Target, a DUF559 domain-containing protein from Parolsenella (possibly one domain of it): MDICLCDISALEHVRSSGTLLPELLDRPRASRLEGCGVPGGVELDDLVVGLGLRTRPVHLLVPDGVSTHGRPGVARHRRRAALPRGSLIRVAPNVLVTGPELTLCQLAARGDYDLVDVAKLAFELCGTYLLDQDPNSWQGFVNNEVSATTVSRIGAAARSLKGSKGVARINSMLPYVLDSSHSPMETALAMLFVLPQKLGGIGLKGARMNYAISGTNRLMDLAFPGDRVGLEYKGKQYHAIEQSGRDDRRQNEIAGRGWTILNVWHEDLCDDNLFALLEDSLLRALGHRFRPSAAFYERQRLLRSRLVPGLRSFS

Starting minibinder, 69 residues: MSEEEMDQEMYETVLEETLDDYRFKVKNKGVSEEEAREQFWKDLPRKLSQFELELTEEQKEETEKKYFS

A model of the two together, with the target as the first chain:
Amino acid sequence: MDICLCDISALEHVRSSGTLLPELLDRPRASRLEGCGVPGGVELDDLVVGLGLRTRPVHLLVPDGVSTHGRPGVARHRRRAALPRGSLIRVAPNVLVTGPELTLCQLAARGDYDLVDVAKLAFELCGTYLLDQDPNSWQGFVNNEVSATTVSRIGAAARSLKGSKGVARINSMLPYVLDSSHSPMETALAMLFVLPQKLGGIGLKGARMNYAISGTNRLMDLAFPGDRVGLEYKGKQYHAIEQSGRDDRRQNEIAGRGWTILNVWHEDLCDDNLFALLEDSLLRALGHRFRPSAAFYERQRLLRSRLVPGLRSFS
Amino acid sequence: MSEEEMDQEMYETVLEETLDDYRFKVKNKGVSEEEAREQFWKDLPRKLSQFELELTEEQKEETEKKYFS
Repeated sequence: MDICLCDISALEHVRSSGTLLPELLDRPRASRLEGCGVPGGVELDDLVVGLGLRTRPVHLLVPDGVSTHGRPGVARHRRRAALPRGSLIRVAPNVLVTGPELTLCQLAARGDYDLVDVAKLAFELCGTYLLDQDPNSWQGFVNNEVSATTVSRIGAAARSLKGSKGVARINSMLPYVLDSSHSPMETALAMLFVLPQKLGGIGLKGARMNYAISGTNRLMDLAFPGDRVGLEYKGKQYHAIEQSGRDDRRQNEIAGRGWTILNVWHEDLCDDNLFALLEDSLLRALGHRFRPSAAFYERQRLLRSRLVPGLRSFS
Repeated sequence: MSEEEMDQEMYETVLEETLDDYRFKVKNKGVSEEEAREQFWKDLPRKLSQFELELTEEQKEETEKKYFS
């Protein structure tokens, strides 16, 4: 009997790939659930423990017509419609996993996820990092040379899955998702400026992440190329002299090409006054007129509290 | 949307991604056009296989003429 991991279990599996994400993505693909079911508890535990999966219940995708009684430790998802080609990854002889696009569509249907959660997942899966689920992780994420998916791939998959649960939420959020984030903090930075105002983002358009400035090999963490404005997130404190010298030469090169660069420190995202100054500086550099309601600033503060570690709660 | 239309849409999505990688290598990483083109032709069929799609000879010829001639 085969199993097909989906939903939260598939998310755990892709996050567990670590630096082996390219190998995972290149494994054999399938689109059929024939032979998939819910095995006995011992057999299932052996399979998922062998894959290093700890999350319970185990989420399994089963074809229509599979009769299963309720069982502790298993969440069954029934698929009635045909799956898109290549939407399943064979990770072991008897184990399939939903690919990143289908997994995101299922997660978007969850009642415990809101639109901010869906966007955050999409940024991760389209970025070159995955959250590290080891509670002892040094930095809480692992970088890769590739992303699990892209905005364009998610869009194509959503169109092929129209009518499925979660697709409407994917379609509502996908216009605000950007490819190529390198870290959770770069994702937070992008979401604060790009998400729609109803979710506490400023709603800025035309942004790119890790954008290659023409004529250089330098990447701007968050860029507005049409305005030649960029933001660089400074996460950890640099050694002052060595890192400062390198940063000065980088700024000189970019300023000579007509770019305005804003350096963003972690404290600029945590402190309300510093964040207001950063926001004002960015909006002035963009020539952007922004006159939000008082209710917006409450939504913005809530969004920051969800995305930025170490933000003090004032509720 | 027909299965053929969905396949074509995914093909075009993967093609554009692979072209963007090629352009980045040439313009920003200093890779020679010859070397980047060789990598493109390795990457495109591999990425298409992630969607159970195969590169046709017509698609290969069209791509060569449009982007590499």

The site is rich in arginine. The binder's first helix runs along the target's T150 to S160 stretch, which includes R153 and R159, and reaches a target loop at A212. Its second helix and the following loop meet target L25, D26, R29, R85 and G86.

All structures and binding outcomes here are predictions from computer models, with nothing measured. Each variant makes replacements in the working design, the best binder so far.

## Variant 1: E9L

Binder E9, in the first helix, rests against target A156 and R159 and forms a salt bridge with the latter. What does the nonpolar replacement E9L do?

Prediction: Affinity is essentially unchanged, and E9 stays. Leucine touches both target residues without pairing charges, suggesting that nonpolar contact can make up for this salt bridge.

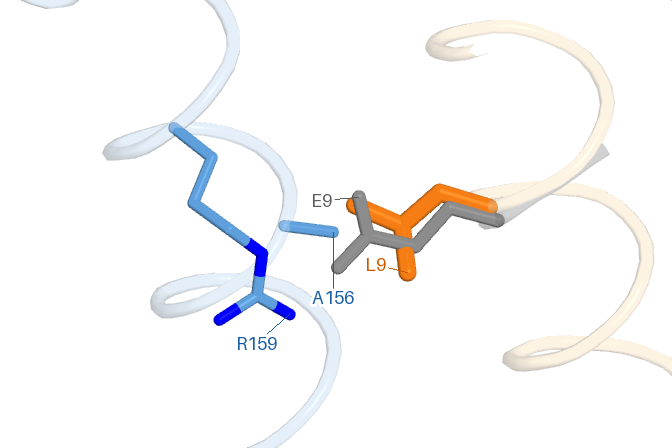
E9L beside target A156 and R159, with the old side chain gray, the new one orange and target residues blue. The close-ups each come from a single predicted structure, whose polar contacts are dashed; the text counts only contacts that most of the models share.

## Variant 2: E9D

What if E9D keeps the negative charge facing target R159 but shortens the side chain that lies against it and A156?

Prediction: Affinity is higher, and D9 enters the working design. The salt bridge survives, although the packing at this position goes and binder E17 loses some contacts. Aspartate may hold the charge pair with less flexibility to give up, but the contacts alone do not explain the gain.

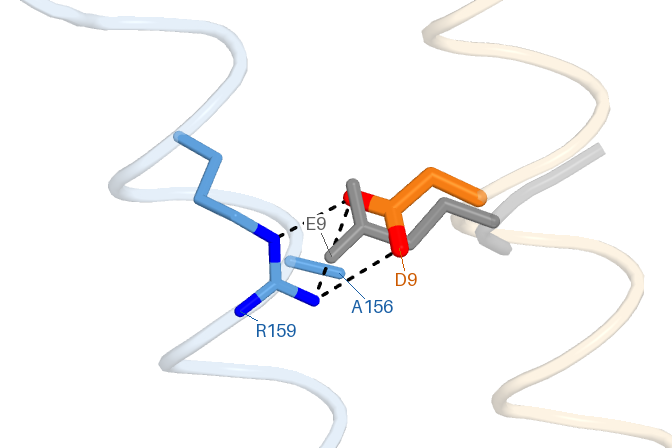
E9D with target A156 and R159.

## Variant 3: T13A

Binder T13 sits midway along the first helix, against target S152 and R153. How does trimming it with T13A affect binding?

Prediction: Computed affinity is much lower, so T13 stays. Alanine still touches target S152 but no longer reaches R153. New contacts from binder M10 to target R153 and binder E16 to target S152 apparently cannot replace threonine's close fit.

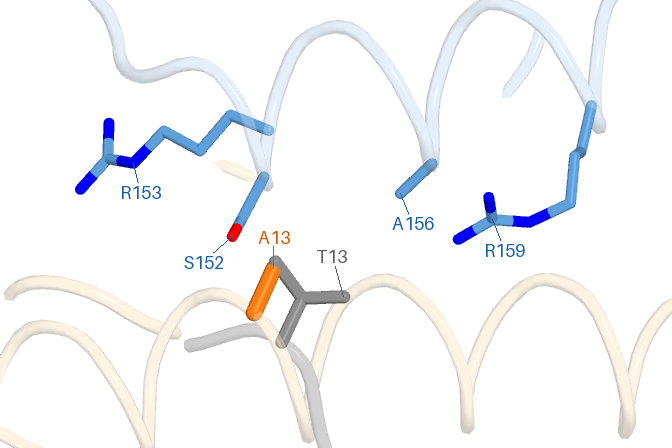
T13A among target S152, R153, A156 and R159.

## Variant 4: E3F, E17Q, R46F, L53F

Binder E17 in the first helix and R46 in the second form salt bridges with target R153 and D26, respectively, while binder E3 and L53 graze target R85. What follows from combining E3F, E17Q, R46F and L53F?

Prediction: The set is expected to destabilize the complex greatly and is dropped. No reliable binding arrangement emerges. Removing both charge pairs is a plausible cause, though no replacement can be singled out.

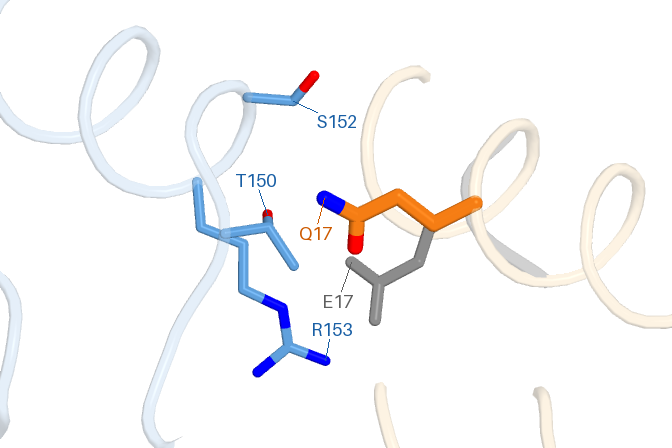
E17Q near target T150, S152 and R153, with the variant laid onto the earlier design's pose.

## Variant 5: E17D

Binder E17 pairs its charge with target R153. What happens when E17D shortens it by one carbon?

Prediction: Modelled affinity is far lower, and E17 remains. Aspartate hydrogen-bonds to target T150 and S152 but loses the salt bridge, and binder M1 leaves target R159. This position seems to need glutamate's reach as well as its charge.

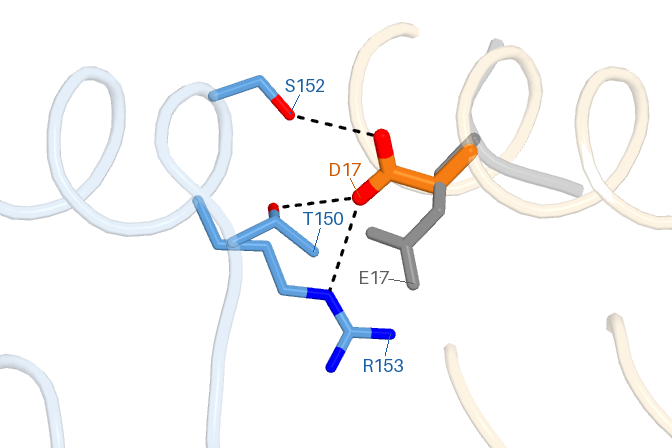
E17D with target T150, S152 and R153.

## Variant 6: Q50W

In the second helix, binder Q50 lies against target L25 and R29 and hydrogen-bonds to D26 and R153, with a backbone hydrogen bond to R29. How does the bulkier Q50W fare?

Prediction: It is expected to stabilize the complex, and W50 is carried forward. Tryptophan trades the hydrogen bond to target R153 for packing, keeps the other contacts and adds a hydrogen bond to the target's L25 backbone. Binder E17 also regains target T150. The likely advantage is a broad ring that covers leucine and arginine side chains while still offering an NH donor.

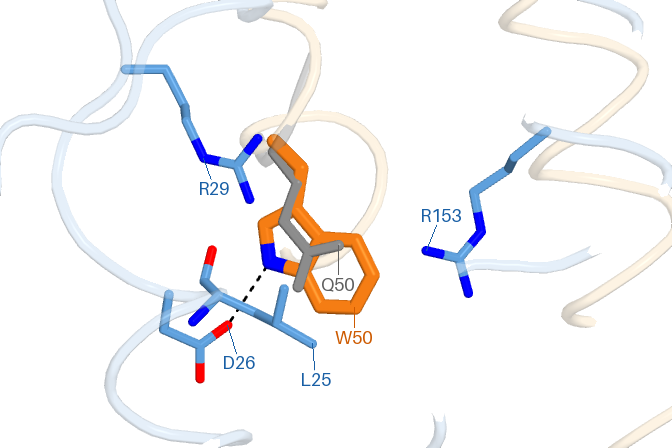
Q50W among target L25, D26, R29 and R153.

## Variant 7: E33K

Binder E33, in the second helix, has no lasting contact with the target. Does reversing its charge with E33K matter?

Prediction: Computed affinity holds about level, and E33 is retained. Lysine finds no steady partner either, so the position is probably too remote for its charge to count.

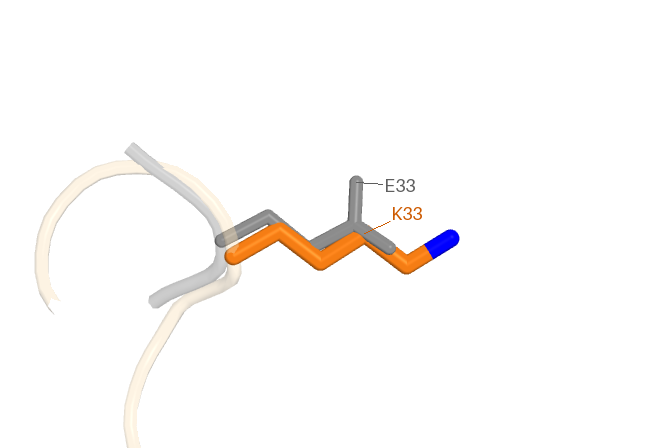
E33K, with no target residue close enough to draw.

## Variant 8: W50F

Binder W50 covers target L25, R29 and R153 and hydrogen-bonds to D26 and the L25 backbone. What does the smaller aromatic ring of W50F do?

Prediction: Affinity is lower, and W50 stays. Phenylalanine keeps its contacts with target R29 and still leans on L25, but loses those two hydrogen bonds and the R153 packing. Binder K47 also comes near the like-charged target R153. Tryptophan's size and donor group both appear useful.

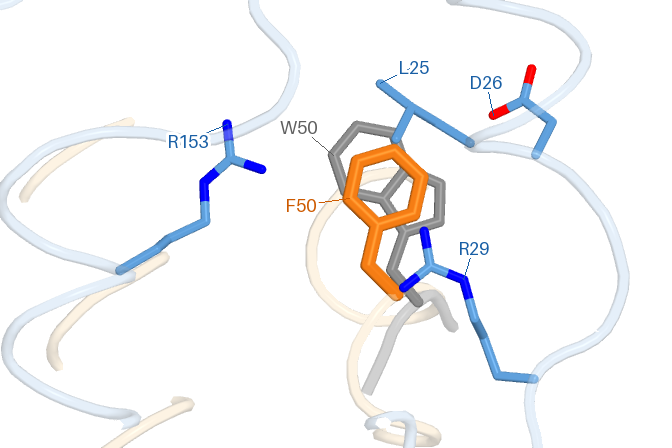
W50F with target L25, D26, R29 and R153.

## Variant 9: T13S, E17L, K27M, F51L

Binder T13 touches target S152, R153 and A156, and binder E17 bonds to target T150 and R153. Binder K27 brushes target S214, while F51 in the second helix meets target E101 and R153. What comes of T13S, E17L, K27M and F51L together?

Prediction: Expected affinity is far lower, and the variant is set aside. The model cannot place it with confidence. Three replacements alter partners of target R153, which may explain the loss, but their effects cannot be separated.

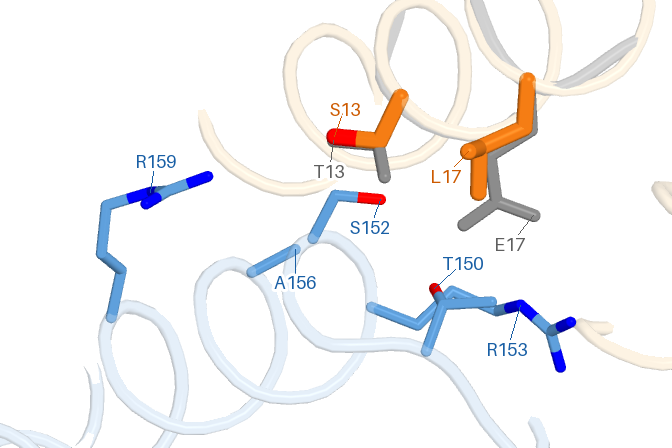
E17L and T13S overlaid on the earlier design's pose, near target T150, S152, R153, A156 and R159.

## Variant 10: M6E, Q8K, D9E, W50Q

In the first helix, binder M6 touches target S160, Q8 has no steady partner and D9 pairs with target R159. Binder W50 engages target L25, D26, R29 and R153. How do M6E, Q8K, D9E and W50Q act together?

Prediction: They strongly destabilize the modelled complex and are not kept. Binder E6 adds a hydrogen bond to target S160, E9 and Q50 resume their starting contacts, and binder T13 loses target A156. Undoing two earlier gains probably contributes, although the other replacements may too.

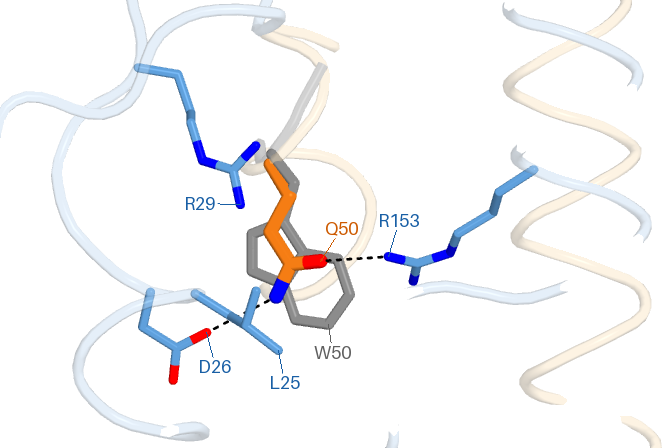
W50Q beside target L25, D26, R29 and R153.

## Variant 11: M6Q, F24T, F40L, F51Y

Binder M6 and F24, in the first helix, touch target S160 and A212, respectively. In the second, F40 has no steady target contact and F51 lies against target E101 and R153. What is the effect of M6Q, F24T, F40L and F51Y?

Prediction: Computed affinity is higher, and all four join the working design. Binder Y51 keeps the ring contacts and adds hydrogen bonds to target E101 and R153. Binder Q6 still touches target S160, while T24 and L40 have no steady partners there or elsewhere on the target. Binder K27, N28 and K29 gain contacts with the target loop at A212 and S214. Tyrosine's hydroxyl plausibly suits its charged neighbours, but the gain belongs to the whole set.

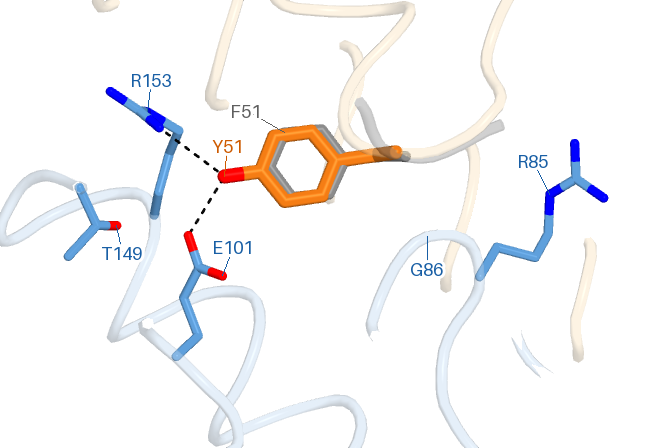
F51Y among target R85, G86, E101, T149 and R153.

## Variant 12: E52Y

Binder E52, in the loop after the second helix, nestles against target R29, A30, R85 and G86, with backbone-mediated hydrogen bonds to the last two. How does E52Y change binding?

Prediction: The replacement is expected to destabilize the complex, so E52 remains. Tyrosine stays against target R85 and G86 but loses R29, A30 and the hydrogen bond to G86. A flexible acid probably fits between these arginines better than a neutral ring.

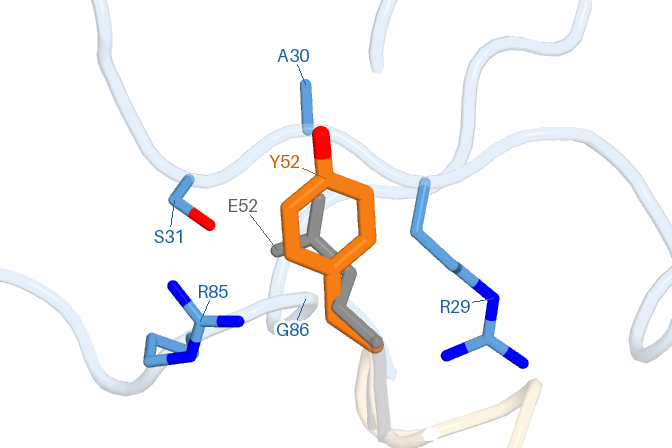
E52Y with target R29, A30, S31, R85 and G86.

## Variant 13: D9Y, R46W, W50D, E52D

Binder D9 and R46 form salt bridges with target R159 and D26, respectively, while binder W50 and E52 both lie against target R29 and nearby residues. What do D9Y, R46W, W50D and E52D do in combination?

Prediction: Affinity is much lower, and the working design stands. No dependable bound structure is found. Losing two charge pairs along with the large ring could be responsible, but there are no contacts to confirm this.

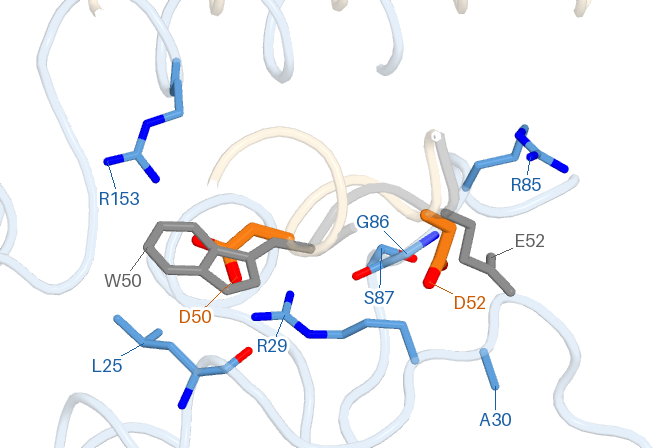
W50D and E52D overlaid on the earlier design's pose, near target L25, R29, A30, R85, G86, S87 and R153.

## Variant 14: W50R

Binder W50 hydrogen-bonds to the acidic target D26 and rests on L25, R29 and R153. What happens when W50R puts a positive charge here?

Prediction: Modelled affinity is lower, and tryptophan is kept. Arginine makes a salt bridge with target D26, but loses the hydrogen bond to L25 and sits close to the positive R29 and R153. Repulsion and lost ring contact likely outweigh the new pairing.

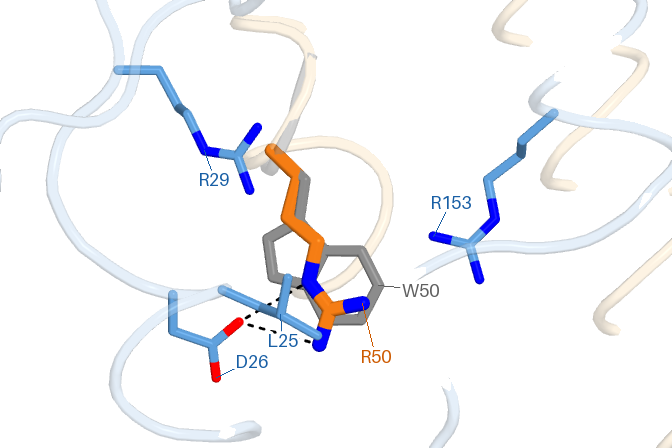
W50R among target L25, D26, R29 and R153.

## Variant 15: N28L

Near the end of the first helix, binder N28 hydrogen-bonds to target Y211 and the A212 backbone. How does the similarly sized, nonpolar replacement N28L compare?

Prediction: There is little change in computed affinity, so N28 stays. Leucine settles against target Y211, A212 and S214, while binder K27 loses its backbone hydrogen bond to target S214. Added packing seems to balance the lost polar contacts.

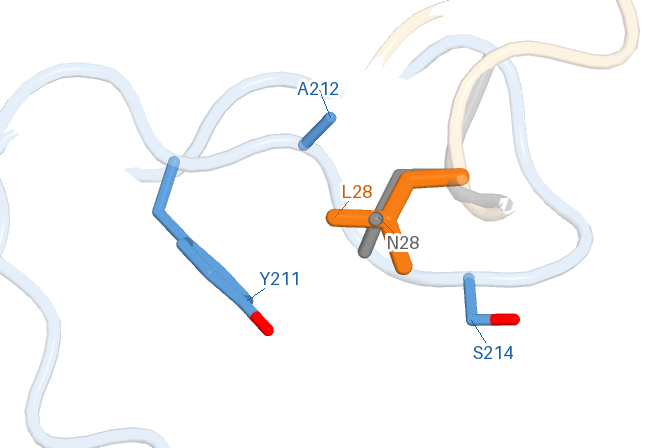
N28L beside target Y211, A212 and S214.

## Variant 16: M1W, D9F, Y51D, L53K

Binder M1, at the chain's start, and D9 both contact target R159. Binder Y51 bonds to target E101 and R153, and binder L53 skims target R85. What results from M1W, D9F, Y51D and L53K?

Prediction: Together they greatly destabilize the modelled complex, and none is adopted. The binder's placement is uncertain. An acid replacing the ring near target E101 and a lysine near target R85 could both be unfavorable, though neither is tested alone.

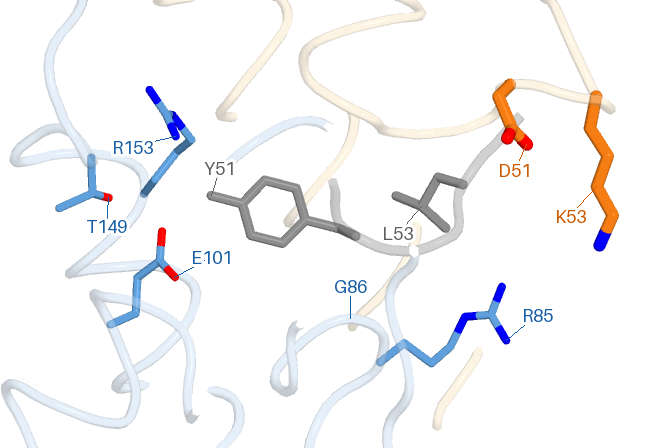
Y51D and L53K overlaid on the earlier design's pose, near target R85, G86, E101, T149 and R153.

## Variant 17: R46M

Binder R46 reaches from the second helix to form a salt bridge with target D26. What does removing its charge with R46M do?

Prediction: Affinity is about the same, and R46 is retained. Methionine makes only glancing contact with target D26, suggesting that this salt bridge adds little, perhaps because binder W50 also engages that acid.

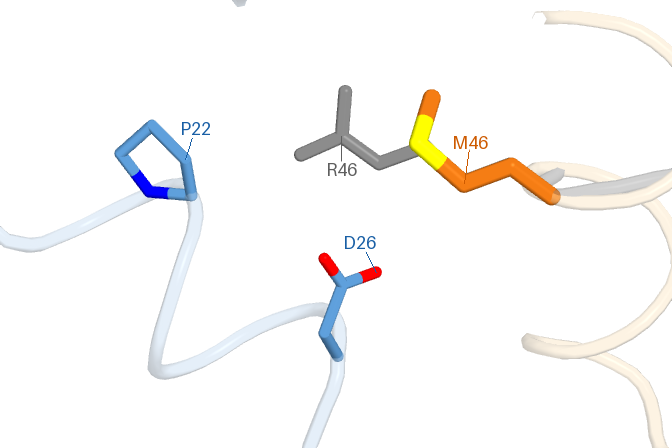
R46M with target P22 and D26.

## What does this target want from a binder?

The best design carries M6Q, E9D, F24T, F40L, Q50W and F51Y. Its interface is confidently modelled, and its predicted affinity is much higher than that of the starting binder.

Its sequence: MSEEEQDQDMYETVLEETLDDYRTKVKNKGVSEEEAREQLWKDLPRKLSWYELELTEEQKEETEKKYFS

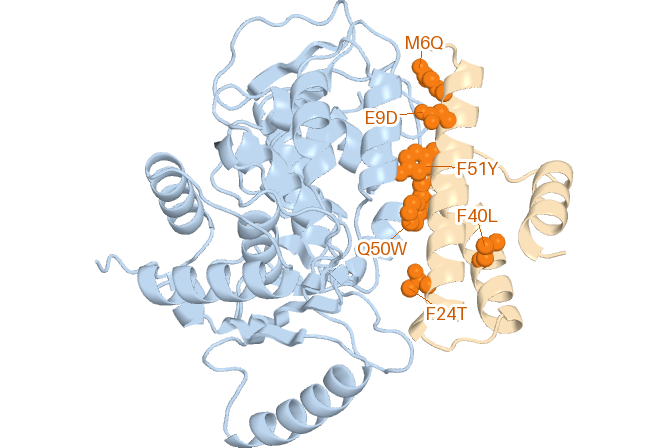
The final complex, with the target pale blue, the binder pale orange and side chains that differ from the start as orange spheres.

The predictions favor surrounding target R153 with well-fitting binder side chains: threonine at 13 for close packing, glutamate at 17 for a salt bridge, and tryptophan at 50 for a broad ring that also donates hydrogen bonds. Tyrosine at 51 links target R153 and E101, although its support comes from a combined variant. On either side, the predictions favor acids, with binder D9 facing target R159 and binder E52 between target R29 and R85.

Binder positions 28, 33 and 46 tolerate the single replacements tried, so not every modelled hydrogen bond or salt bridge is essential. The predictions argue against shortening binder T13 or E17, putting a smaller ring or a positive charge at 50, exchanging E52 for tyrosine, or removing several interface contacts at once.